Nanobody design against a bacterial C_GCAxxG_C_C family protein

The surface this nanobody covers is mostly helical, with short stretches of loop, and mixes hydrophobic side chains with lysines and glutamates. It belongs to a bacterial protein of the C_GCAxxG_C_C family. All structures and outcomes here are model predictions, and none comes from an experiment.

Target sequence: MSFKDYLGIKDSLIPRLATGFGGGIGRKGSLCGAFTGSIMAIGMKIGRTDPKDKEAVAKVYGKCREFWDQFEKEFGSNVCYNITGFHLDNEEERQKWLASGGMEKCAAIVEKTAQMLCDFFNEIK

Starting nanobody: QVQLVESGGGLVQAGGSLTLSCVASGRTAIIFVIGWFRQAPGKEREFVAAIGWVRGKTNYADSVKGRFTISRDDAKNTVYLQMNSLKPEETAVYYCAASDYVLIRTSESDYDYWGQGTQVTVSS

Folding the sequences together gives this model.
Amino acid sequence: MSFKDYLGIKDSLIPRLATGFGGGIGRKGSLCGAFTGSIMAIGMKIGRTDPKDKEAVAKVYGKCREFWDQFEKEFGSNVCYNITGFHLDNEEERQKWLASGGMEKCAAIVEKTAQMLCDFFNEIK
Amino acid sequence: QVQLVESGGGLVQAGGSLTLSCVASGRTAIIFVIGWFRQAPGKEREFVAAIGWVRGKTNYADSVKGRFTISRDDAKNTVYLQMNSLKPEETAVYYCAASDYVLIRTSESDYDYWGQGTQVTVSS
Repeated sequence: MSFKDYLGIKDSLIPRLATGFGGGIGRKGSLCGAFTGSIMAIGMKIGRTDPKDKEAVAKVYGKCREFWDQFEKEFGSNVCYNITGFHLDNEEERQKWLASGGMEKCAAIVEKTAQMLCDFFNEIK
Repeated sequence: QVQLVESGGGLVQAGGSLTLSCVASGRTAIIFVIGWFRQAPGKEREFVAAIGWVRGKTNYADSVKGRFTISRDDAKNTVYLQMNSLKPEETAVYYCAASDYVLIRTSESDYDYWGQGTQVTVSS
């Protein structure tokens, strides 16, 4: 289940917006792409189109903080390096991460995050 | 489905050493933690040690720290428990268990998949 299925958005736009968040922002090991993707999805669902809409900003910030706490409770951190233990911008480290099943593990994290986000959106209504 | 198969149990004299193995198969991509529990006759199952997919993350029960070492071989989908300086009270059935939760937890209720167990007997 992908984030775009929840948002009903064209396939070509979502991959382009999300590409840079891979590996904790270009493999720098920062915020997990599953987490940042969730933040983008929250913004697409309830975010503001008017820069002066203070109520929309307050609601989005509140929901992002709630999801941040849920994500950290589930995974221990929302930082890619804290989750994996590998510096993915180092080739030797990336090869060890691959050998550990890292691509499949991170895909499983994305799948779990998508389910959490689905449940999260059902509560917002 | 995830299947866990333990091996390496047996009879050992007090002060001796033994290595247990746990081979995981099936849908192993969803497994983030593999650990060991043990159950002595007439007692509840208790946590022994666990290793996470997160590099460098292990946890040991206080009673085994410094004597037991948990490790993994990702190529073989196998987790090992090296048990040194074994004591007679460590006679138990040892179970491999796995969790799809990323963090290491120590309650048996946090583990979703279990092996059938392997008997370890430490003679005095």

Numbering runs sequentially along each chain and follows no antibody scheme. Every swap is in the binder, and each round is built on and compared with the current lead, initially the starting design.

Round 1. Under W53A, interaction with the target is predicted to be strongly disfavoured. In CDR2, W53 lies against target T84, G102 and K105 and hydrogen-bonds to S100. Alanine offers neither the broad ring nor a side-chain hydrogen-bond donor, and the variant has no reliable pose. The tryptophan appears to be an anchor, and it stays.

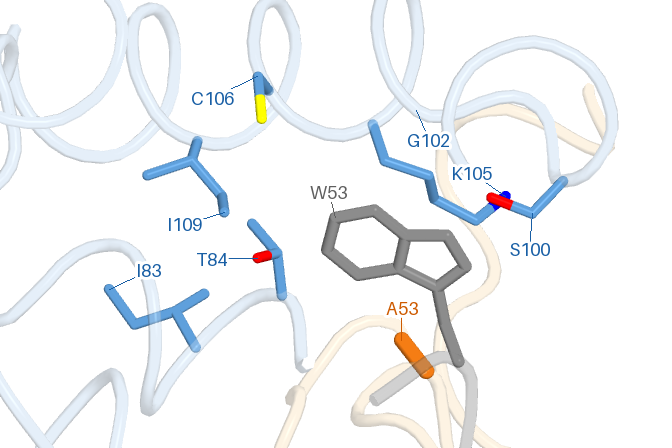
W53A, laid onto the earlier pose near target T84, S100, G102 and K105, with the old side chain gray, the new one orange and target residues blue. Throughout, dashed lines are the polar contacts of just the one model drawn; a bond that most other predictions lack is treated as absent in the text.

Round 2. Against the current lead, V54L+V102S is predicted to make a much poorer binder. V54 in CDR2 rests on target I83, and V102 in CDR3 on target F75. Leucine moves the side-chain branch outward, while serine puts a hydroxyl beside an aromatic ring. Either could explain why the model cannot place this variant with confidence. Both valines remain.

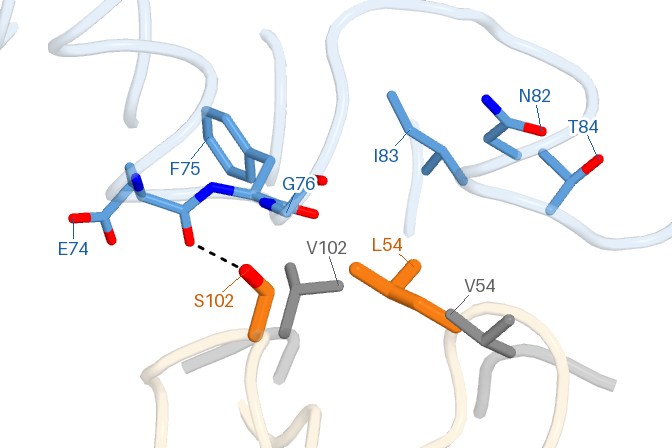
V54L+V102S beside target F75 and I83.

Round 3. The prediction for I31S+Y101E+L103F is strongly affinity-reducing. In the lead, the backbone of I31 in CDR1 bonds to target K105. In CDR3, Y101 touches target E74 and bonds to the backbone of K73 and E74, while L103 covers F75 and G76. No dependable pose emerges. Repulsion between the new glutamate and E74 is plausible, but the swaps cannot be judged separately, and all are dropped.

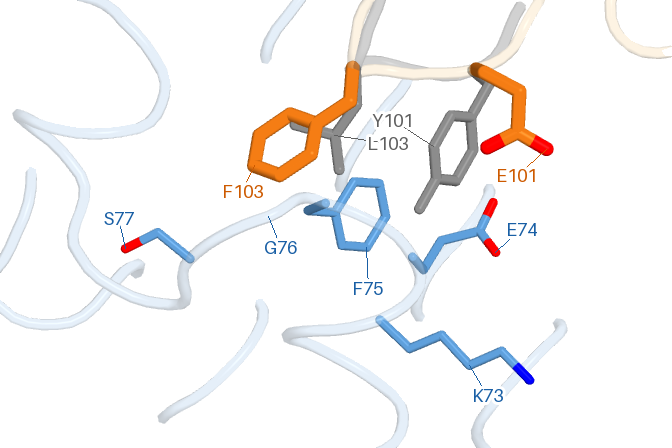
Y101E and L103F, laid onto the earlier pose near target K73, E74, F75 and G76.

Round 4. With F32A, binding is expected to be disfavoured. The CDR1 ring sits against target K105, A108 and I109, a good setting for a hydrophobe, since even lysine has a nonpolar stem. A methyl group probably cannot fill that space, and the pose becomes uncertain. F32 is kept.

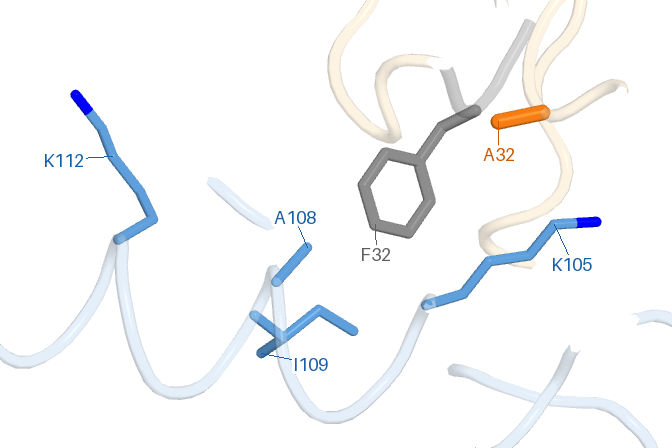
F32A beside target K105, A108 and I109.

Round 5. V102P is predicted to make the nanobody a better binder. Proline keeps valine's contact with target F75 and also reaches K112. In CDR2, R55 gains contact with target Y81 and a hydrogen bond to N82, while W53 loses its bond to the S100 backbone. Proline restricts the backbone and may settle CDR3 into a useful shape. This variant becomes the current lead.

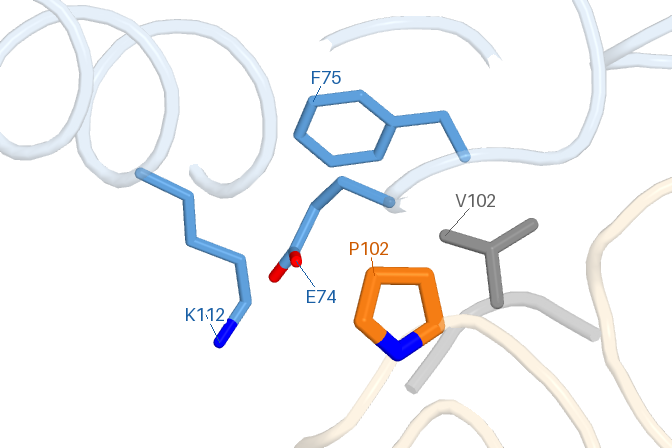
V102P beside target E74, F75 and K112.

Round 6. A29K+V54I+R55G is computed to be affinity-enhancing. K29 in CDR1 retains the contact with target E104 and the backbone bond to K105, and adds G101. I54, larger than valine by a carbon, touches target F75 as well as I83. G55 gives up arginine's side-chain contacts with Y81 and N82 but bonds backbone to backbone with both N82 and I83, perhaps helped by glycine's flexibility. Binder D100 loses its backbone bond to target K112. No swap can take the credit alone, and all three enter the lead.

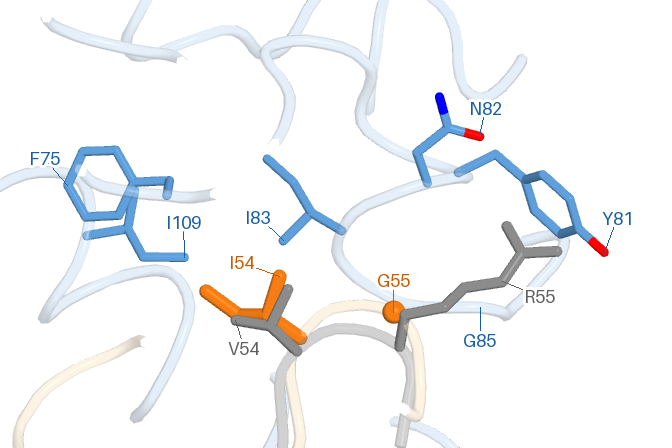
V54I and R55G near target F75, Y81, N82 and I83.

Round 7. Under I31Q+Y101F, the modelled interaction is heavily disfavoured. Phenylalanine lacks the hydroxyl of Y101, which touches and hydrogen-bonds to target E74 in the lead. Glutamine makes position 31 polar, although its bond to target K105 comes from the backbone. With no trustworthy pose, the cause remains open, and the lead stands.

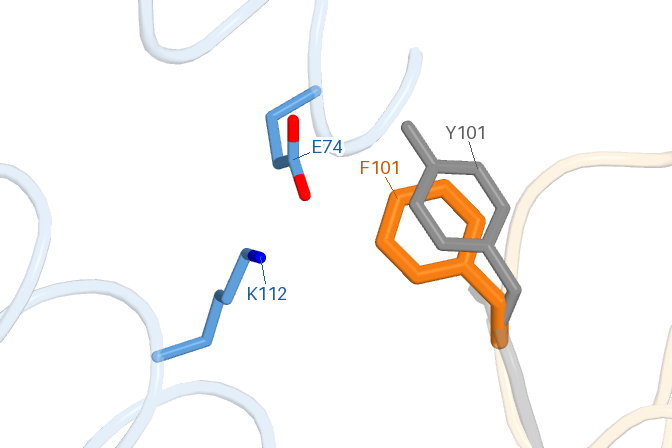
Y101F, laid onto the earlier pose near target E74 and K112.

Round 8. Relative to the current lead, I54L+G55R is predicted to bind far more weakly. The swaps alter both the side chain on target F75 and I83 and the glycine bonded to N82 and I83, and the model finds no convincing placement. Arginine was accommodated at 55 earlier, whereas leucine at 54 also featured in round 2. Suspicion therefore falls on leucine's shape, though it is never tested alone. Neither swap is kept.

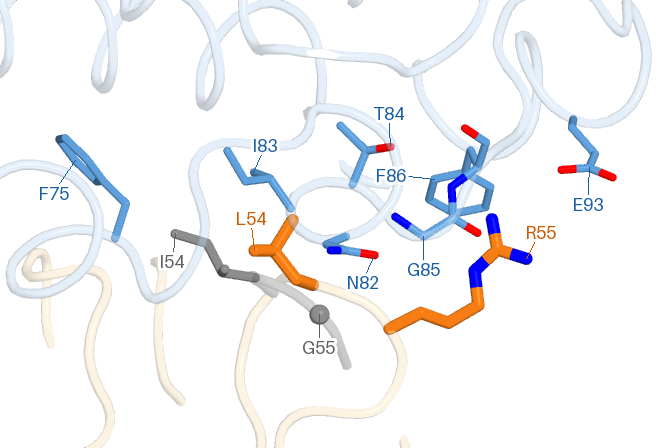
I54L+G55R, laid onto the earlier pose near target F75, N82 and I83.

Round 9. The prediction for Y101R+P102F is affinity-enhancing. R101 has no lasting contact with the target, so tyrosine's bond to E74 is gone. Where P102 touches only target F75 in the lead, F102 spans E74, F75, A108, I109 and K112. The ring seems to fill a largely nonpolar space between helices, and this is the likelier source of the gain. Both swaps go into the new lead.

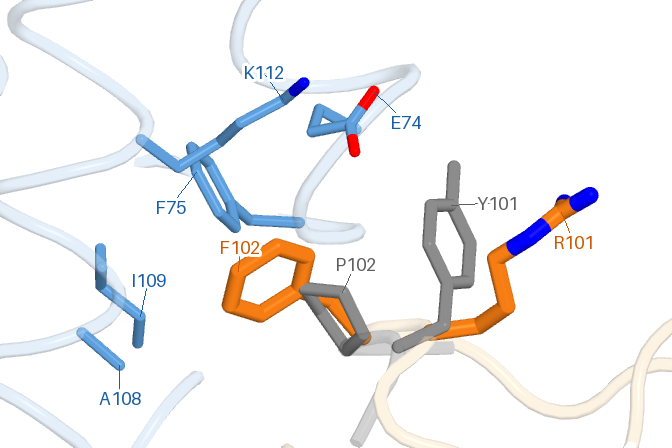
Y101R+P102F near target E74, F75, A108, I109 and K112.

Round 10. Under I30T, interaction with the target is predicted to be essentially unaffected. This CDR1 isoleucine only grazes target K105, and threonine only grazes E104 and K105. So peripheral a side chain can apparently turn polar at little cost. The lead keeps I30.

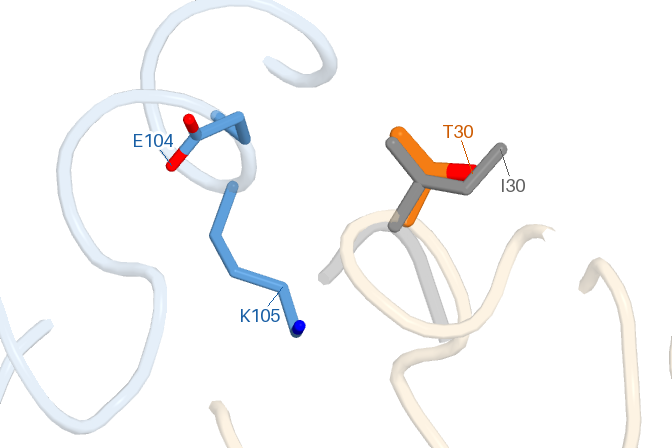
I30T beside target E104 and K105.

Round 11. I31V is expected to leave binding about the same. Valine preserves the backbone hydrogen bond to target K105, and trimming a carbon from a similarly branched side chain presumably disturbs little. The lead is unchanged.

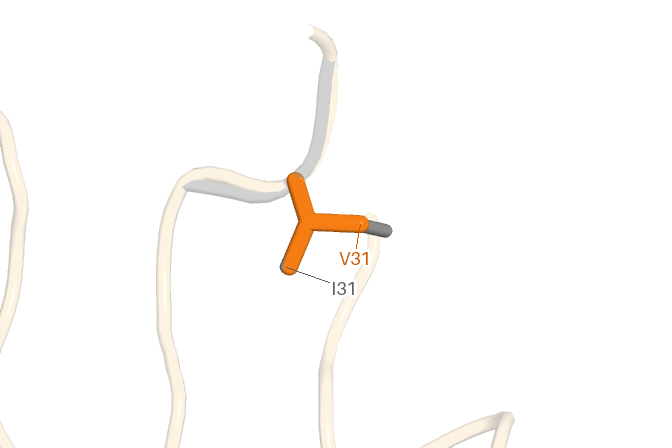
I31V, with no target residue close enough to be drawn.

Round 12. I54V+G55D+L103D is computed to be sharply affinity-reducing. Valine shortens the side chain on target F75 and I83, one aspartate replaces the glycine bonded to N82 and I83, and another replaces the leucine lying over E74, F75 and G76. No pose is well supported. Since valine served at 54 in earlier leads, the aspartates are the stronger suspects: charge is costly to bury, and D103 may be repelled by target E74. All three are discarded.

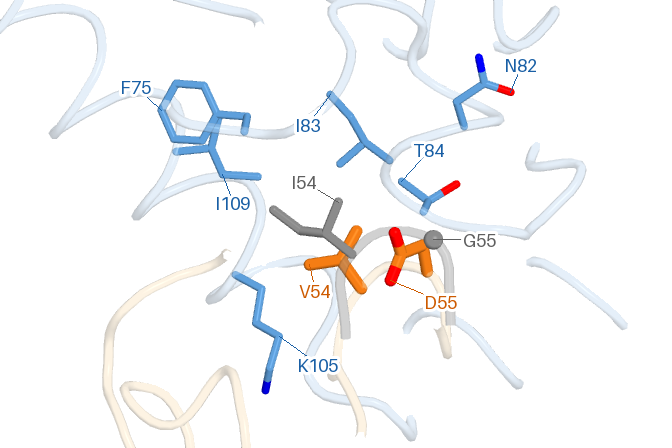
I54V and G55D, laid onto the earlier pose near target F75, N82 and I83.

Round 13. With F102L, binding is predicted to be strongly disfavoured. Leucine still reaches target F75 and I109 but loses E74, A108 and K112, and binder L103 slips off target G76. Hydrophobicity alone appears insufficient to match the broad, flat ring. F102 stays.

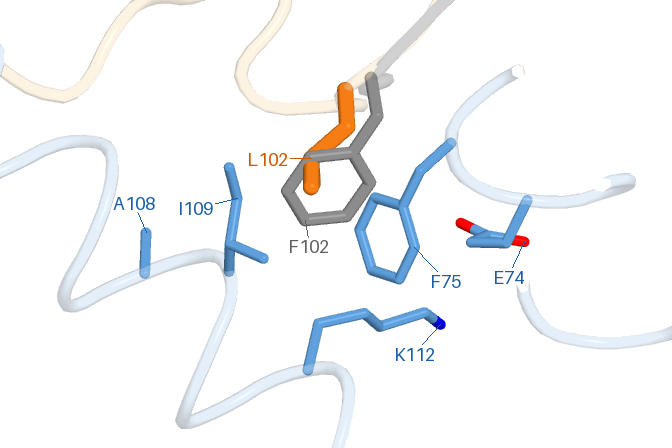
F102L near target E74, F75, A108, I109 and K112.

Round 14. Against the current lead, I30T+I31V+I34Y is predicted to bind about equally well. T30 now rests on target E104 and A108, but V31 merely brushes K105, without the backbone bond. Position 34 makes no steady contact as either residue, and binder R72 comes near the like charge of target K105. Small gains and losses may cancel, and the lead stands.

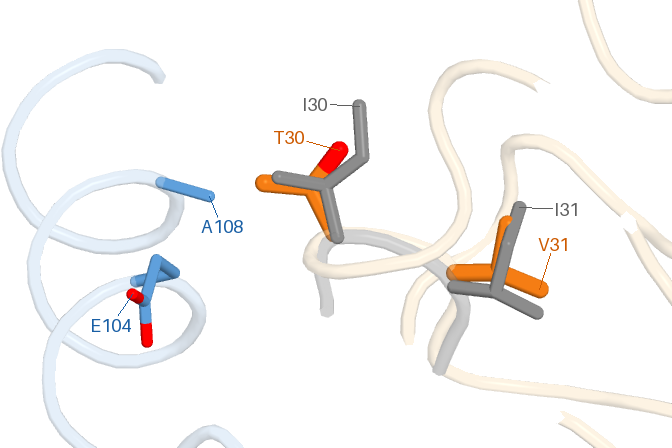
I30T and I31V near target E104 and A108.

Round 15. The prediction for I30T+I34Y is roughly affinity-neutral. T30 settles against target E104, Y34 stays off the target, and binder R72 again approaches K105. The backbone bond from I31 to target K105 is lost even with isoleucine retained, which suggests that it is dispensable here. Neither swap is adopted.

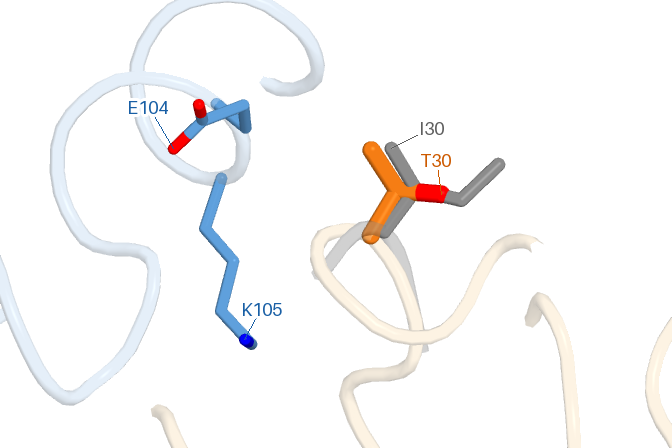
I30T beside target E104 and K105.

Round 16. Under F102K, the modelled interaction is strongly disfavoured. Of the ring's contacts, lysine keeps only target F75, and binder G55 loses its backbone bond to target N82. A flexible, charged chain probably suits A108 and I109 poorly and may be repelled by target K112. The phenylalanine is retained.

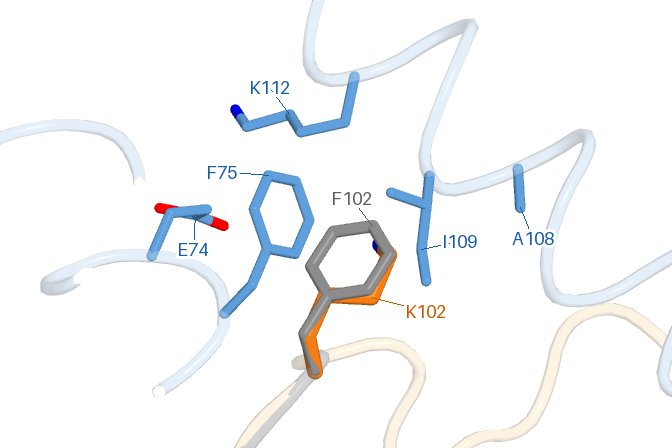
F102K near target E74, F75, A108, I109 and K112.

The best design overall is the lead from round 9, which differs from the start by A29K+V54I+R55G+Y101R+V102F. It is predicted to bind far better than the starting nanobody, with moderate confidence in the modelled interface.

Final sequence: QVQLVESGGGLVQAGGSLTLSCVASGRTKIIFVIGWFRQAPGKEREFVAAIGWIGGKTNYADSVKGRFTISRDDAKNTVYLQMNSLKPEETAVYYCAASDRFLIRTSESDYDYWGQGTQVTVSS

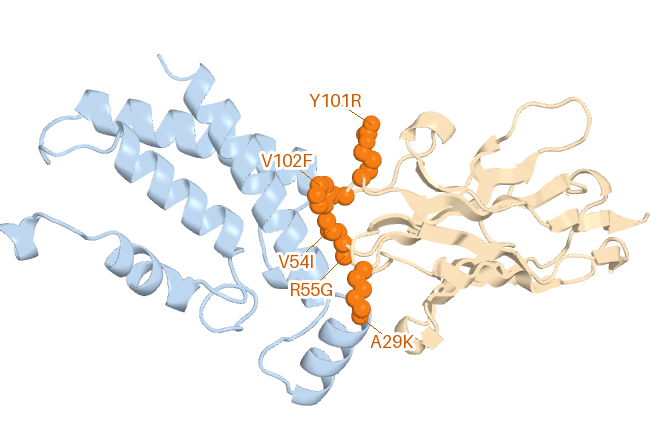
The final complex, with the target pale blue, the binder pale orange and side chains that differ from the start shown as orange spheres.

For this target, the predictions favour an aromatic anchor from each CDR: binder F32 on target K105, A108 and I109, W53 on T84, G102 and K105 with a hydrogen bond to S100, and F102 between F75 and I109. Around these, they favour I54 and L103 as hydrophobic cover for target F75, G55 for backbone pairing with N82 and I83, and K29 beside E104, though none of these is tested alone. Binder positions 30 and 34 tolerate the changes tried, 31 accepts valine, and 101 need not touch the target. The predictions argue against shrinking the aromatic anchors or putting lysine at 102 and, less certainly, against leucine at 54, serine at 102, polar residues at 31 and acidic residues at 55, 101 or 103.